# A nanobody against a phage gp6-like head-tail connector protein

A helical tyrosine, flanked by acidic and basic side chains, marks the site considered here. The target is a phage gp6-like head-tail connector protein from Lactococcus, possibly one domain of it, and the binder is a nanobody. All structures and outcomes are computational predictions, not experimental measurements.

Target sequence: MTLEEIKTWVDNKLSAFKLRMRIGSNAEDKNLRQMLTSSATTLIRLTGARDLDDPTLVSLIFDRARYEYNDALDEFVGNYHEEINMLYVQYGLEGDADDNKPETGQE

Starting nanobody: QVQLVESGGGLVRTGGSLRLSCAASGSSLSYLLFKWYRQAPGLQREWIATIRYSGRISYASSVEGRFTGSRENEETVYLYLNNLEPEDTAVYYCEVQNFLREEFYWGQGTQVTVSS

Predicted complex (target, then binder):
Amino acid sequence: MTLEEIKTWVDNKLSAFKLRMRIGSNAEDKNLRQMLTSSATTLIRLTGARDLDDPTLVSLIFDRARYEYNDALDEFVGNYHEEINMLYVQYGLEGDADDNKPETGQE
Amino acid sequence: QVQLVESGGGLVRTGGSLRLSCAASGSSLSYLLFKWYRQAPGLQREWIATIRYSGRISYASSVEGRFTGSRENEETVYLYLNNLEPEDTAVYYCEVQNFLREEFYWGQGTQVTVSS
């Protein structure tokens, strides 16, 4: 998954993230985009996730960005390790079994 | 539960300065982020500054350079208002958020009036 794809996803998700954080101003948008990009990149690397529309991944990206906004990232992994591991296992199993996207015959 | 007490408002002349304070009390006073807002009569509430759990501060462009936030401790923050102008006249509100529990509380506000 490319950085450009992630940044496009971030642009689409910024409003939803700001609503969750109760941020009504655009003054911090550059920093919020950076925090969402960093969180998406990190969680994709940690889990092997390939679907940015996975609701569990989206929620986890938002949770990490909320911790980063408050300079509390050192507490994030400890509080969310089970969710991170569950995605890691899911995408590991999916890589082994799920090559059957509708347009593929390579199973 | 969290209660907020804002104070430090008052009447000052143009060019004057004030220090506003916001003190939180109650239970679960960890993981607090504070925000300052103001509302002039007939206008929408305007975000002024955010004082994060870490103490890092962001400002609205309308007040950057004139207003300075600070964090005294985990339960108390200040907003220093400098070089005040009549358009700074408003009720100033503090909001506190427990960012871990995603809980939000408002104060009752403190009036700032800047005369010509």

Numbering runs sequentially along each chain, without an antibody scheme. Every mutation is made in the nanobody and judged against the current lead, the best design up to that point.

## Glu95 to Asn

Q: Glu95 in CDR3 forms a salt bridge with target Arg22. What happens when it becomes Asn?

A: The modelled interface deteriorates. The mutant cannot be placed reliably on the target, so its contacts are unknown. A shorter, neutral amide is probably a poor substitute for the carboxylate opposite an arginine.

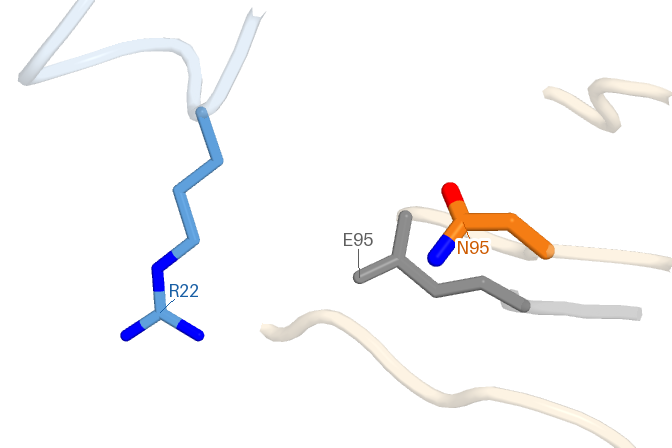
Glu95 to Asn beside target Arg22, with the old side chain in gray, the new one in orange and the target's residues in blue. Only one of the repeated predictions is pictured each time, with dashes for its possible hydrogen bonds; the text goes by what most predictions agree on, which may be fewer bonds.

## Ser58 to Leu

Q: Ser58 in CDR2 lies against target Glu28 and hydrogen-bonds to it. How does Leu fare there?

A: It comes out behind in the prediction, again with no dependable binding geometry. Leucine has no hydroxyl to offer and may crowd the charged glutamate.

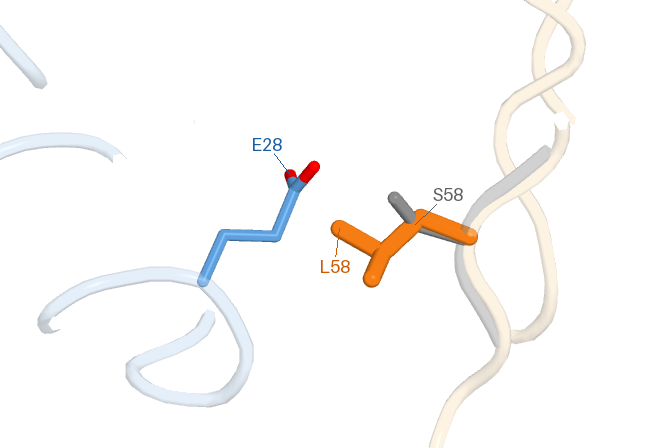
Ser58 to Leu near target Glu28, with the mutant laid onto the earlier design's pose.

## Ser54 to Lys

Q: Ser54 in CDR2 touches and hydrogen-bonds to target Asp71. What does Lys do in its place?

A: The mutation is predicted to be neutral. Lysine stays against Asp71, bonds to its backbone and reaches target Asp74 for a salt bridge, while binder Tyr53 leaves target Asn70. Gain and loss may cancel.

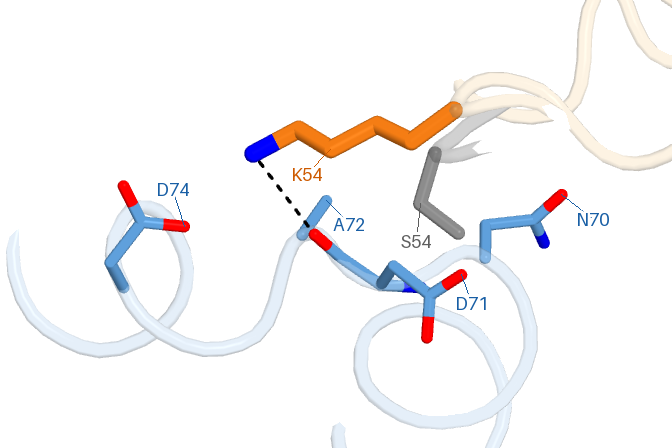
Ser54 to Lys with target Asn70, Asp71, Ala72 and Asp74.

## Ser54 to Arg

Q: What if the same serine, with its hydrogen bond to target Asp71, becomes Arg?

A: The modelled interface improves, and this mutant becomes the current lead. Arg54 rests on Asp71 and forms salt bridges with target Asp74 and Glu75, although binder Tyr53 again loses target Asn70. The broad guanidinium group probably spans this acidic patch better than lysine's amine.

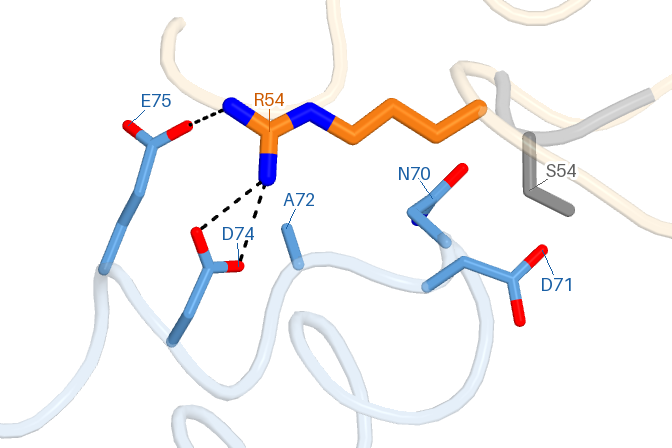
Ser54 to Arg with target Asn70, Asp71, Ala72, Asp74 and Glu75.

## Leu33 to Arg

Q: Leu33 in CDR1 sits against target Tyr69. What follows from changing it to Arg?

A: The calculation disfavors it. Arginine keeps the Tyr69 contact and bonds to the backbone of target Met21, but binder Ser58 loses its hydrogen bond to target Glu28, and binder Glu95 its salt bridge to target Arg22. The long, charged side chain seems to disturb neighboring pairs.

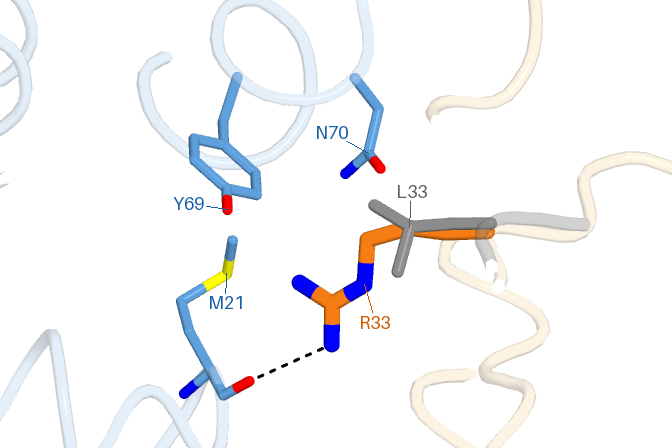
Leu33 to Arg with target Met21, Tyr69 and Asn70.

## Phe104 to Gln

Q: Phe104 in CDR3 leans on target Arg22. What is the effect of Gln?

A: The prediction is essentially unchanged. Glutamine also lies along Arg22, suggesting that a ring is optional. Elsewhere contacts are traded: binder Lys35 shifts its hydrogen bond from the Arg22 backbone to target Tyr69, binder Tyr53 replaces Tyr31 in bonding to target Glu75, and binder Arg52 stops resting on Tyr69.

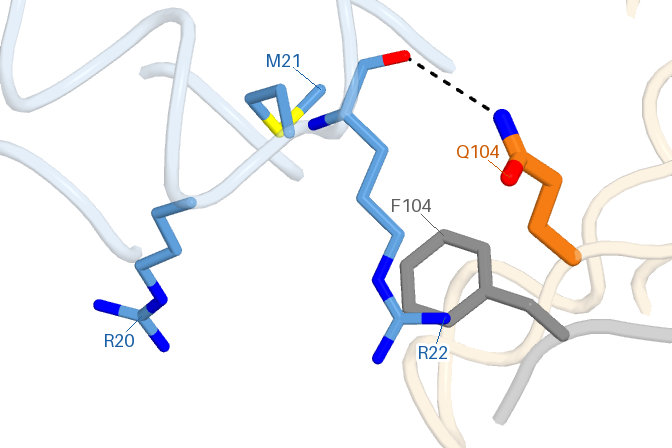
Phe104 to Gln with target Arg20, Met21 and Arg22.

## Phe99 to Ser

Q: Phe99 in CDR3 nestles against target Tyr67, Asn70 and Ala72, and its backbone hydrogen-bonds to target Arg66. What happens with Ser?

A: The mutation is predicted to be strongly deleterious, and the model finds no convincing placement for the nanobody. Serine is presumably far too small to cover the surface that the ring occupied.

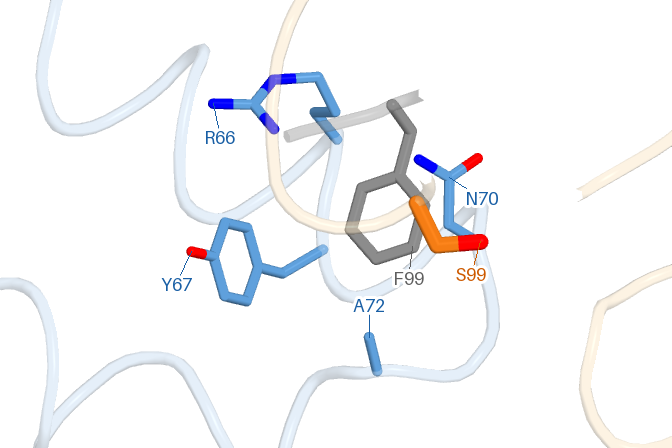
Phe99 to Ser with target Arg66, Tyr67, Asn70 and Ala72.

## Phe99 to Trp

Q: And if Phe99, against target Tyr67, Asn70 and Ala72, becomes Trp?

A: This is expected to enhance affinity, and Trp99 joins the current lead. It keeps all of phenylalanine's contacts, and the backbone of binder Leu100 now also bonds to target Arg66, though binder Tyr31 loses its bond to target Glu75. The larger ring likely covers the same surface more fully.

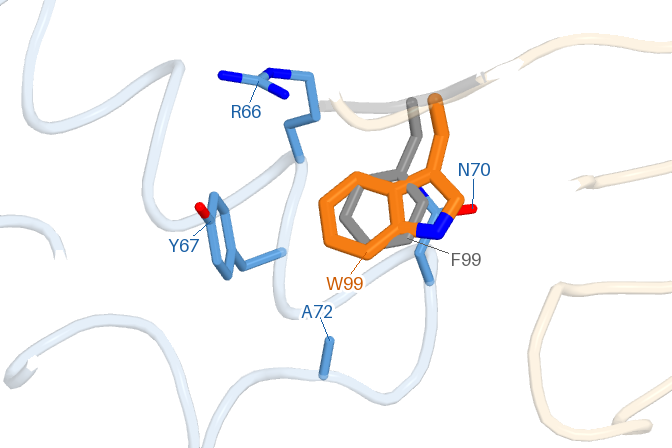
Phe99 to Trp with target Arg66, Tyr67, Asn70 and Ala72.

## Thr50 to Ile

Q: Thr50 in CDR2 only grazes target Glu28 and Tyr69. How does Ile compare?

A: It comes out behind in the prediction. Isoleucine reaches Tyr69, but binder Leu33 and Arg52 no longer lie against that ring, and binder Arg54 lifts off target Asp71. A new bond from binder Tyr53 to target Glu75 does not compensate. The surroundings of Tyr69 may be too crowded in this design.

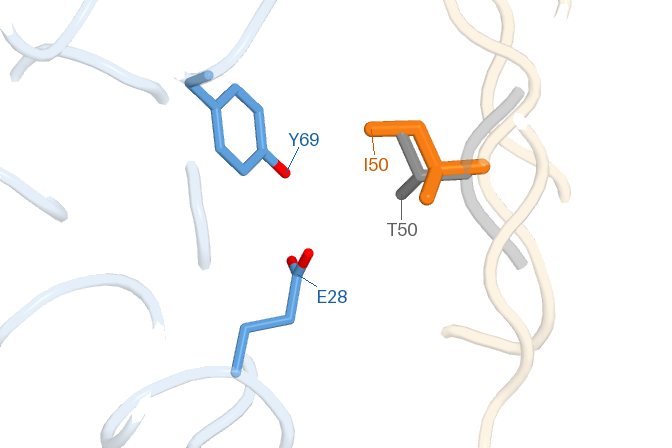
Thr50 to Ile with target Glu28 and Tyr69.

## Tyr31 to Phe

Q: Tyr31 in CDR1 now makes only marginal contact with target Glu75. What does changing it to Phe do?

A: The change is expected to reduce affinity. Phe31 has no lasting target contact, and binder Leu100 slips off target Tyr67, while binder Glu102 gains a salt bridge to target Arg66. The hydroxyl may offer an intermittent bond to Glu75, but the contacts do not clearly explain the result.

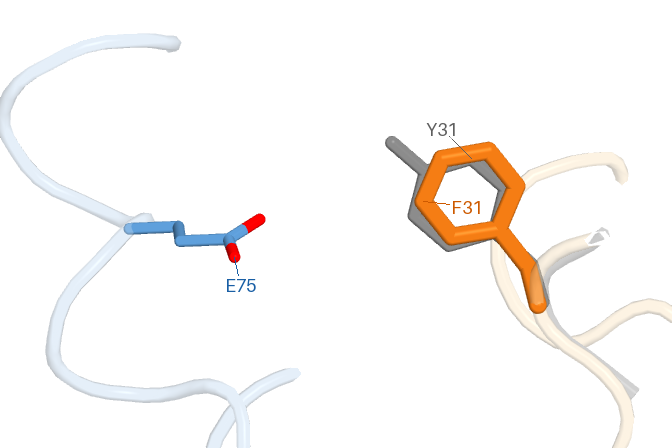
Tyr31 to Phe near target Glu75.

## Leu100 to Gln

Q: Leu100 in CDR3 rests on target Tyr67 and bonds through its backbone to target Arg66. What happens with Gln?

A: The modelled interface deteriorates. The backbone bond survives, but the Tyr67 contact goes. A polar amide is probably a poorer neighbor for that ring than a hydrophobic group.

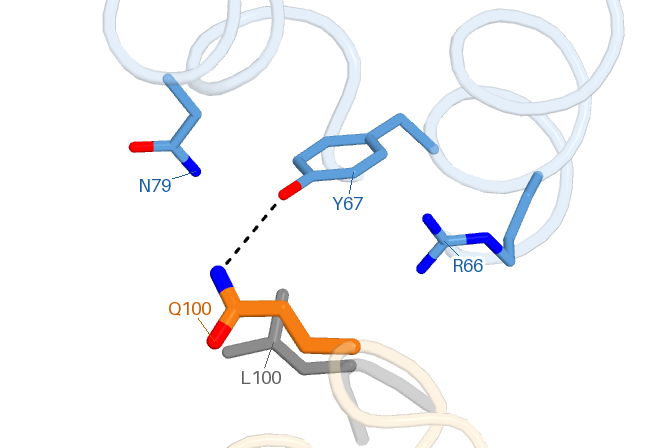
Leu100 to Gln with target Arg66, Tyr67 and Asn79.

## Tyr53 to Lys

Q: Tyr53 in CDR2 just brushes target Asn70 and Glu75. How does Lys perform?

A: The calculation has no real preference. Lys53 finds no stable partner, binder Arg54 loses its salt bridges to target Asp74 and Glu75, and binder Tyr31 regains its bond to Glu75. Why the lost bridges cost so little is unclear.

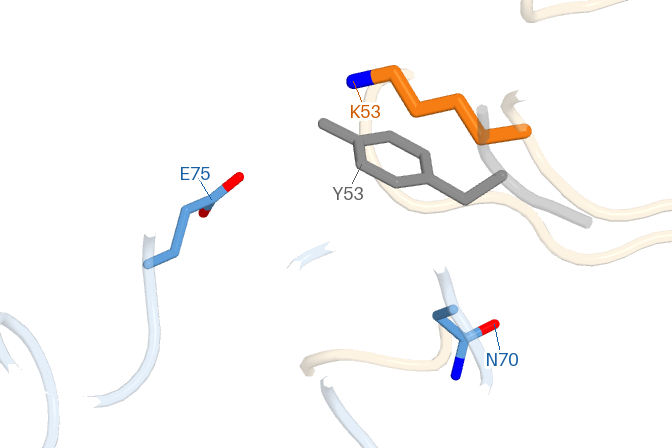
Tyr53 to Lys with target Asn70 and Glu75.

## Glu102 to Asp

Q: Glu102 in CDR3 forms a salt bridge with target Arg20 and lies against target Arg66. What about Asp?

A: It is predicted to be neutral. Aspartate keeps the Arg20 bridge but leaves Arg66, which now touches the side chain of binder Trp99 and loses its bond to binder Leu100. Binder Tyr31 bonds to target Glu75 again. Charge seems to matter more here than length.

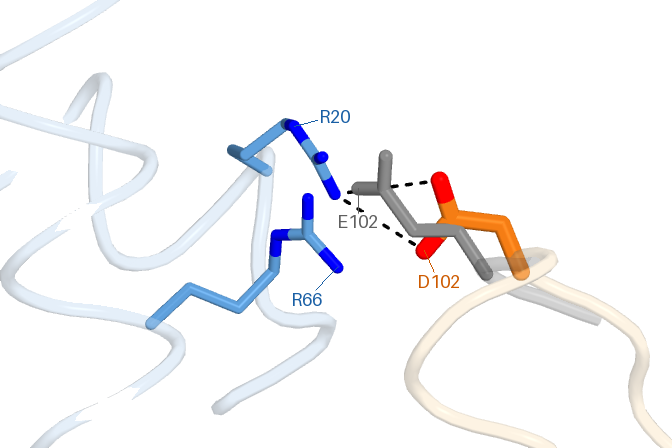
Glu102 to Asp with target Arg20 and Arg66.

## Leu33 to Thr

Q: Leu33 still sits against target Tyr69. What does Thr bring to this CDR1 position?

A: The mutant is favored by the calculation and becomes the current lead. Thr33 hydrogen-bonds to target Asn70, and binder Lys35 gains a salt bridge to target Glu28 and a bond to Tyr69. Binder Arg52 shifts its side-chain contact from Tyr69 to Asn70, while binder Trp47 and Arg54 no longer rest on target Ser25 and Asp71, respectively. A small polar residue apparently lets its neighbors settle more favorably.

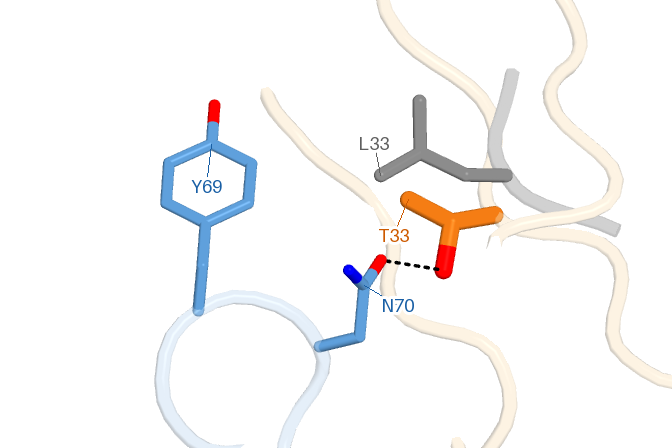
Leu33 to Thr with target Tyr69 and Asn70.

## Trp99 to Asn

Q: Trp99 covers target Tyr67, Asn70 and Ala72, with a backbone bond to target Arg66. How does Asn fare?

A: It falls far behind in the prediction. The backbone bond and the Asn70 contact remain, but Tyr67 and Ala72 are lost, as is binder Leu100's bond to Arg66. Binder Glu102 settles against target Arg20. As with serine, the missing aromatic surface is the likely cause.

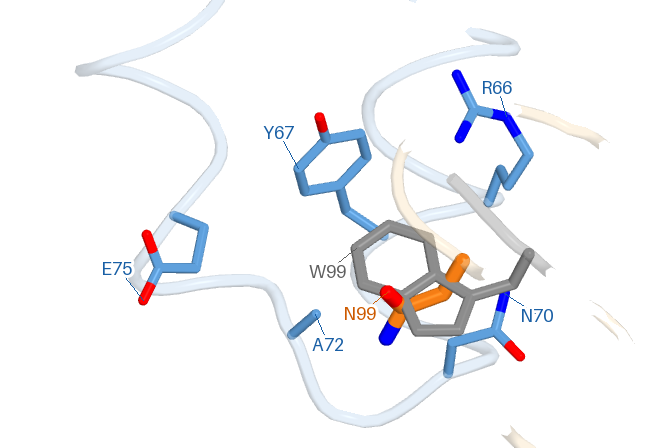
Trp99 to Asn with target Arg66, Tyr67, Asn70, Ala72 and Glu75.

## Thr50 to Ile, alongside Thr33

Q: Thr50 remains at the fringe of target Glu28 and Tyr69. What does Ile do in the current lead?

A: This time the modelled interface improves, and Ile50 is carried forward. It lies against Tyr69 with no other contacts lost. The only difference from the earlier attempt is Thr33 in place of Leu33, so the smaller residue probably leaves room for isoleucine.

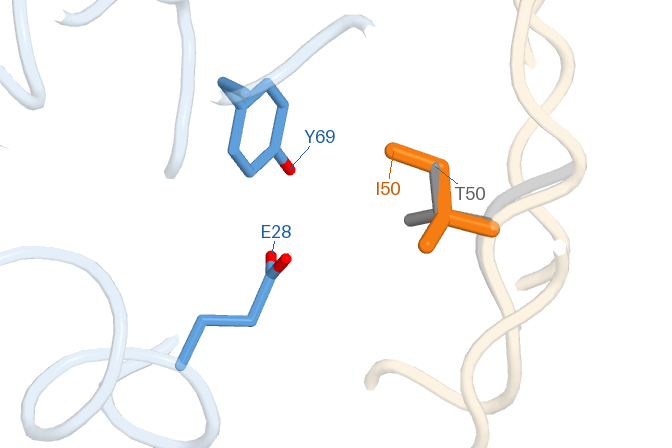
Thr50 to Ile with target Glu28 and Tyr69.

## Arg52 to Trp

Q: Arg52 in CDR2 bonds to the backbone of target Tyr69 and runs along target Asn70 and Asp71. What results from Trp?

A: The mutation is predicted to be deleterious. Tryptophan keeps the bond and touches Tyr69 and Asn70, but not Asp71. Binder Ile50 loses Tyr69, and binder Lys35 and Trp47 lose their salt bridge and contact with target Glu28. The rigid ring probably displaces its neighbors.

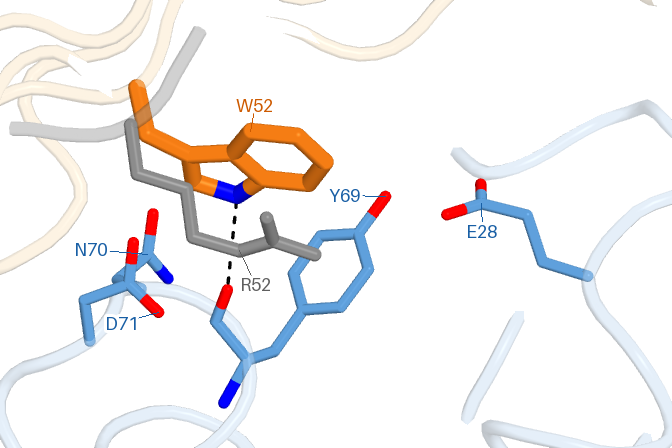
Arg52 to Trp with target Glu28, Tyr69, Asn70 and Asp71.

## Leu100 to Ile

Q: In the current lead, Leu100 only skims target Arg66 and Tyr67. What does Ile change?

A: The two come out level in the prediction. Isoleucine touches the same residues just as lightly, as might be expected of a similar hydrophobic side chain.

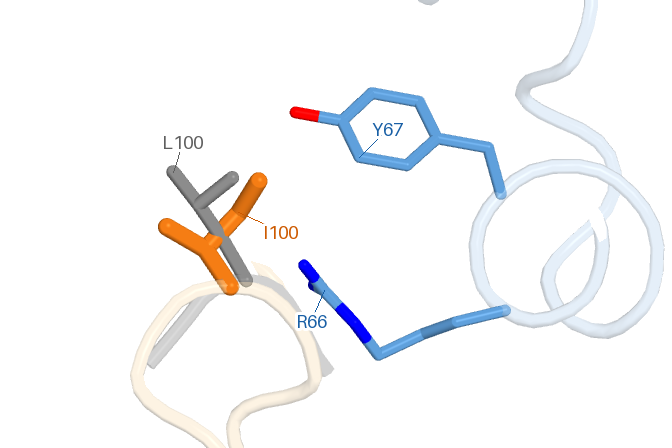
Leu100 to Ile with target Arg66 and Tyr67.

## Leu100 to Tyr

Q: What if Leu100, in light contact with target Arg66 and Tyr67, becomes Tyr?

A: Affinity is expected to stay about the same. The new ring settles against Tyr67 without a computed advantage, suggesting that this position accepts hydrophobic groups of various shapes.

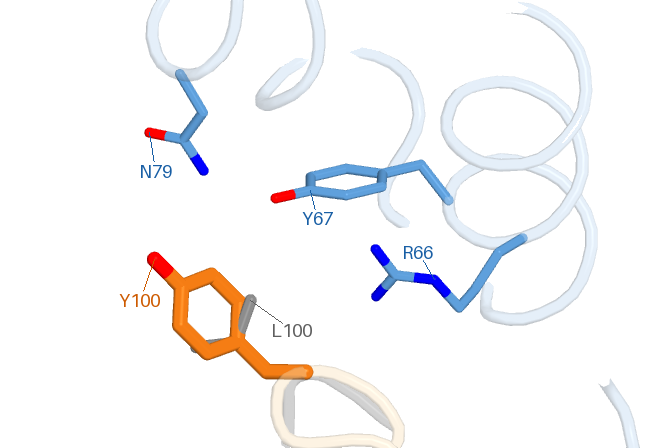
Leu100 to Tyr with target Arg66, Tyr67 and Asn79.

## The resulting design

The best design combines Leu33 to Thr, Thr50 to Ile, Ser54 to Arg and Phe99 to Trp. It comes out far ahead of the starting nanobody in the prediction, and its interface is modelled with confidence.

Final nanobody: QVQLVESGGGLVRTGGSLRLSCAASGSSLSYLTFKWYRQAPGLQREWIAIIRYRGRISYASSVEGRFTGSRENEETVYLYLNNLEPEDTAVYYCEVQNWLREEFYWGQGTQVTVSS

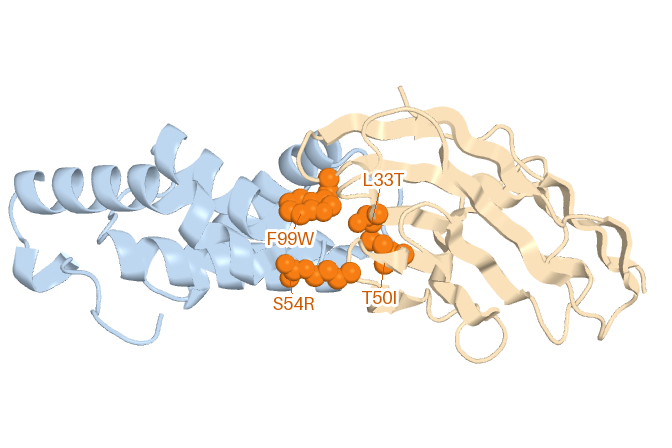
The whole final complex, with the target in pale blue, the binder in pale orange and the side chains that differ from the start as orange spheres.

## What this target wants from a binder

The predictions favor a large aromatic residue at binder position 99, covering target Tyr67, Asn70 and Ala72 while its backbone bonds to Arg66. Trp does best, and small polar replacements cause the largest computed losses.

Around target Tyr69, they favor a small polar Thr33 that bonds to target Asn70, together with a hydrophobic Ile50 against the ring. Binder Arg52 holds the Tyr69 backbone, and binder Lys35 engages both Tyr69 and target Glu28, which framework Trp47 also touches. Extra bulk is disfavored here, whether as Arg33, Trp52 or Ile50 combined with Leu33.

The charged edges call for opposite charges. Binder Arg54 pairs with target Asp74 and Glu75, where lysine brings no predicted gain, and binder Arg56 pairs with target Asp71. Either Glu or Asp at binder position 102 suits target Arg20.

Binder positions 53 and 104 tolerate the replacements tried, and position 100 accepts Leu, Ile or Tyr, though Gln is disfavored. The calculations also argue against giving up the acid of binder Glu95, or the hydroxyl-bearing Ser58 and Tyr31.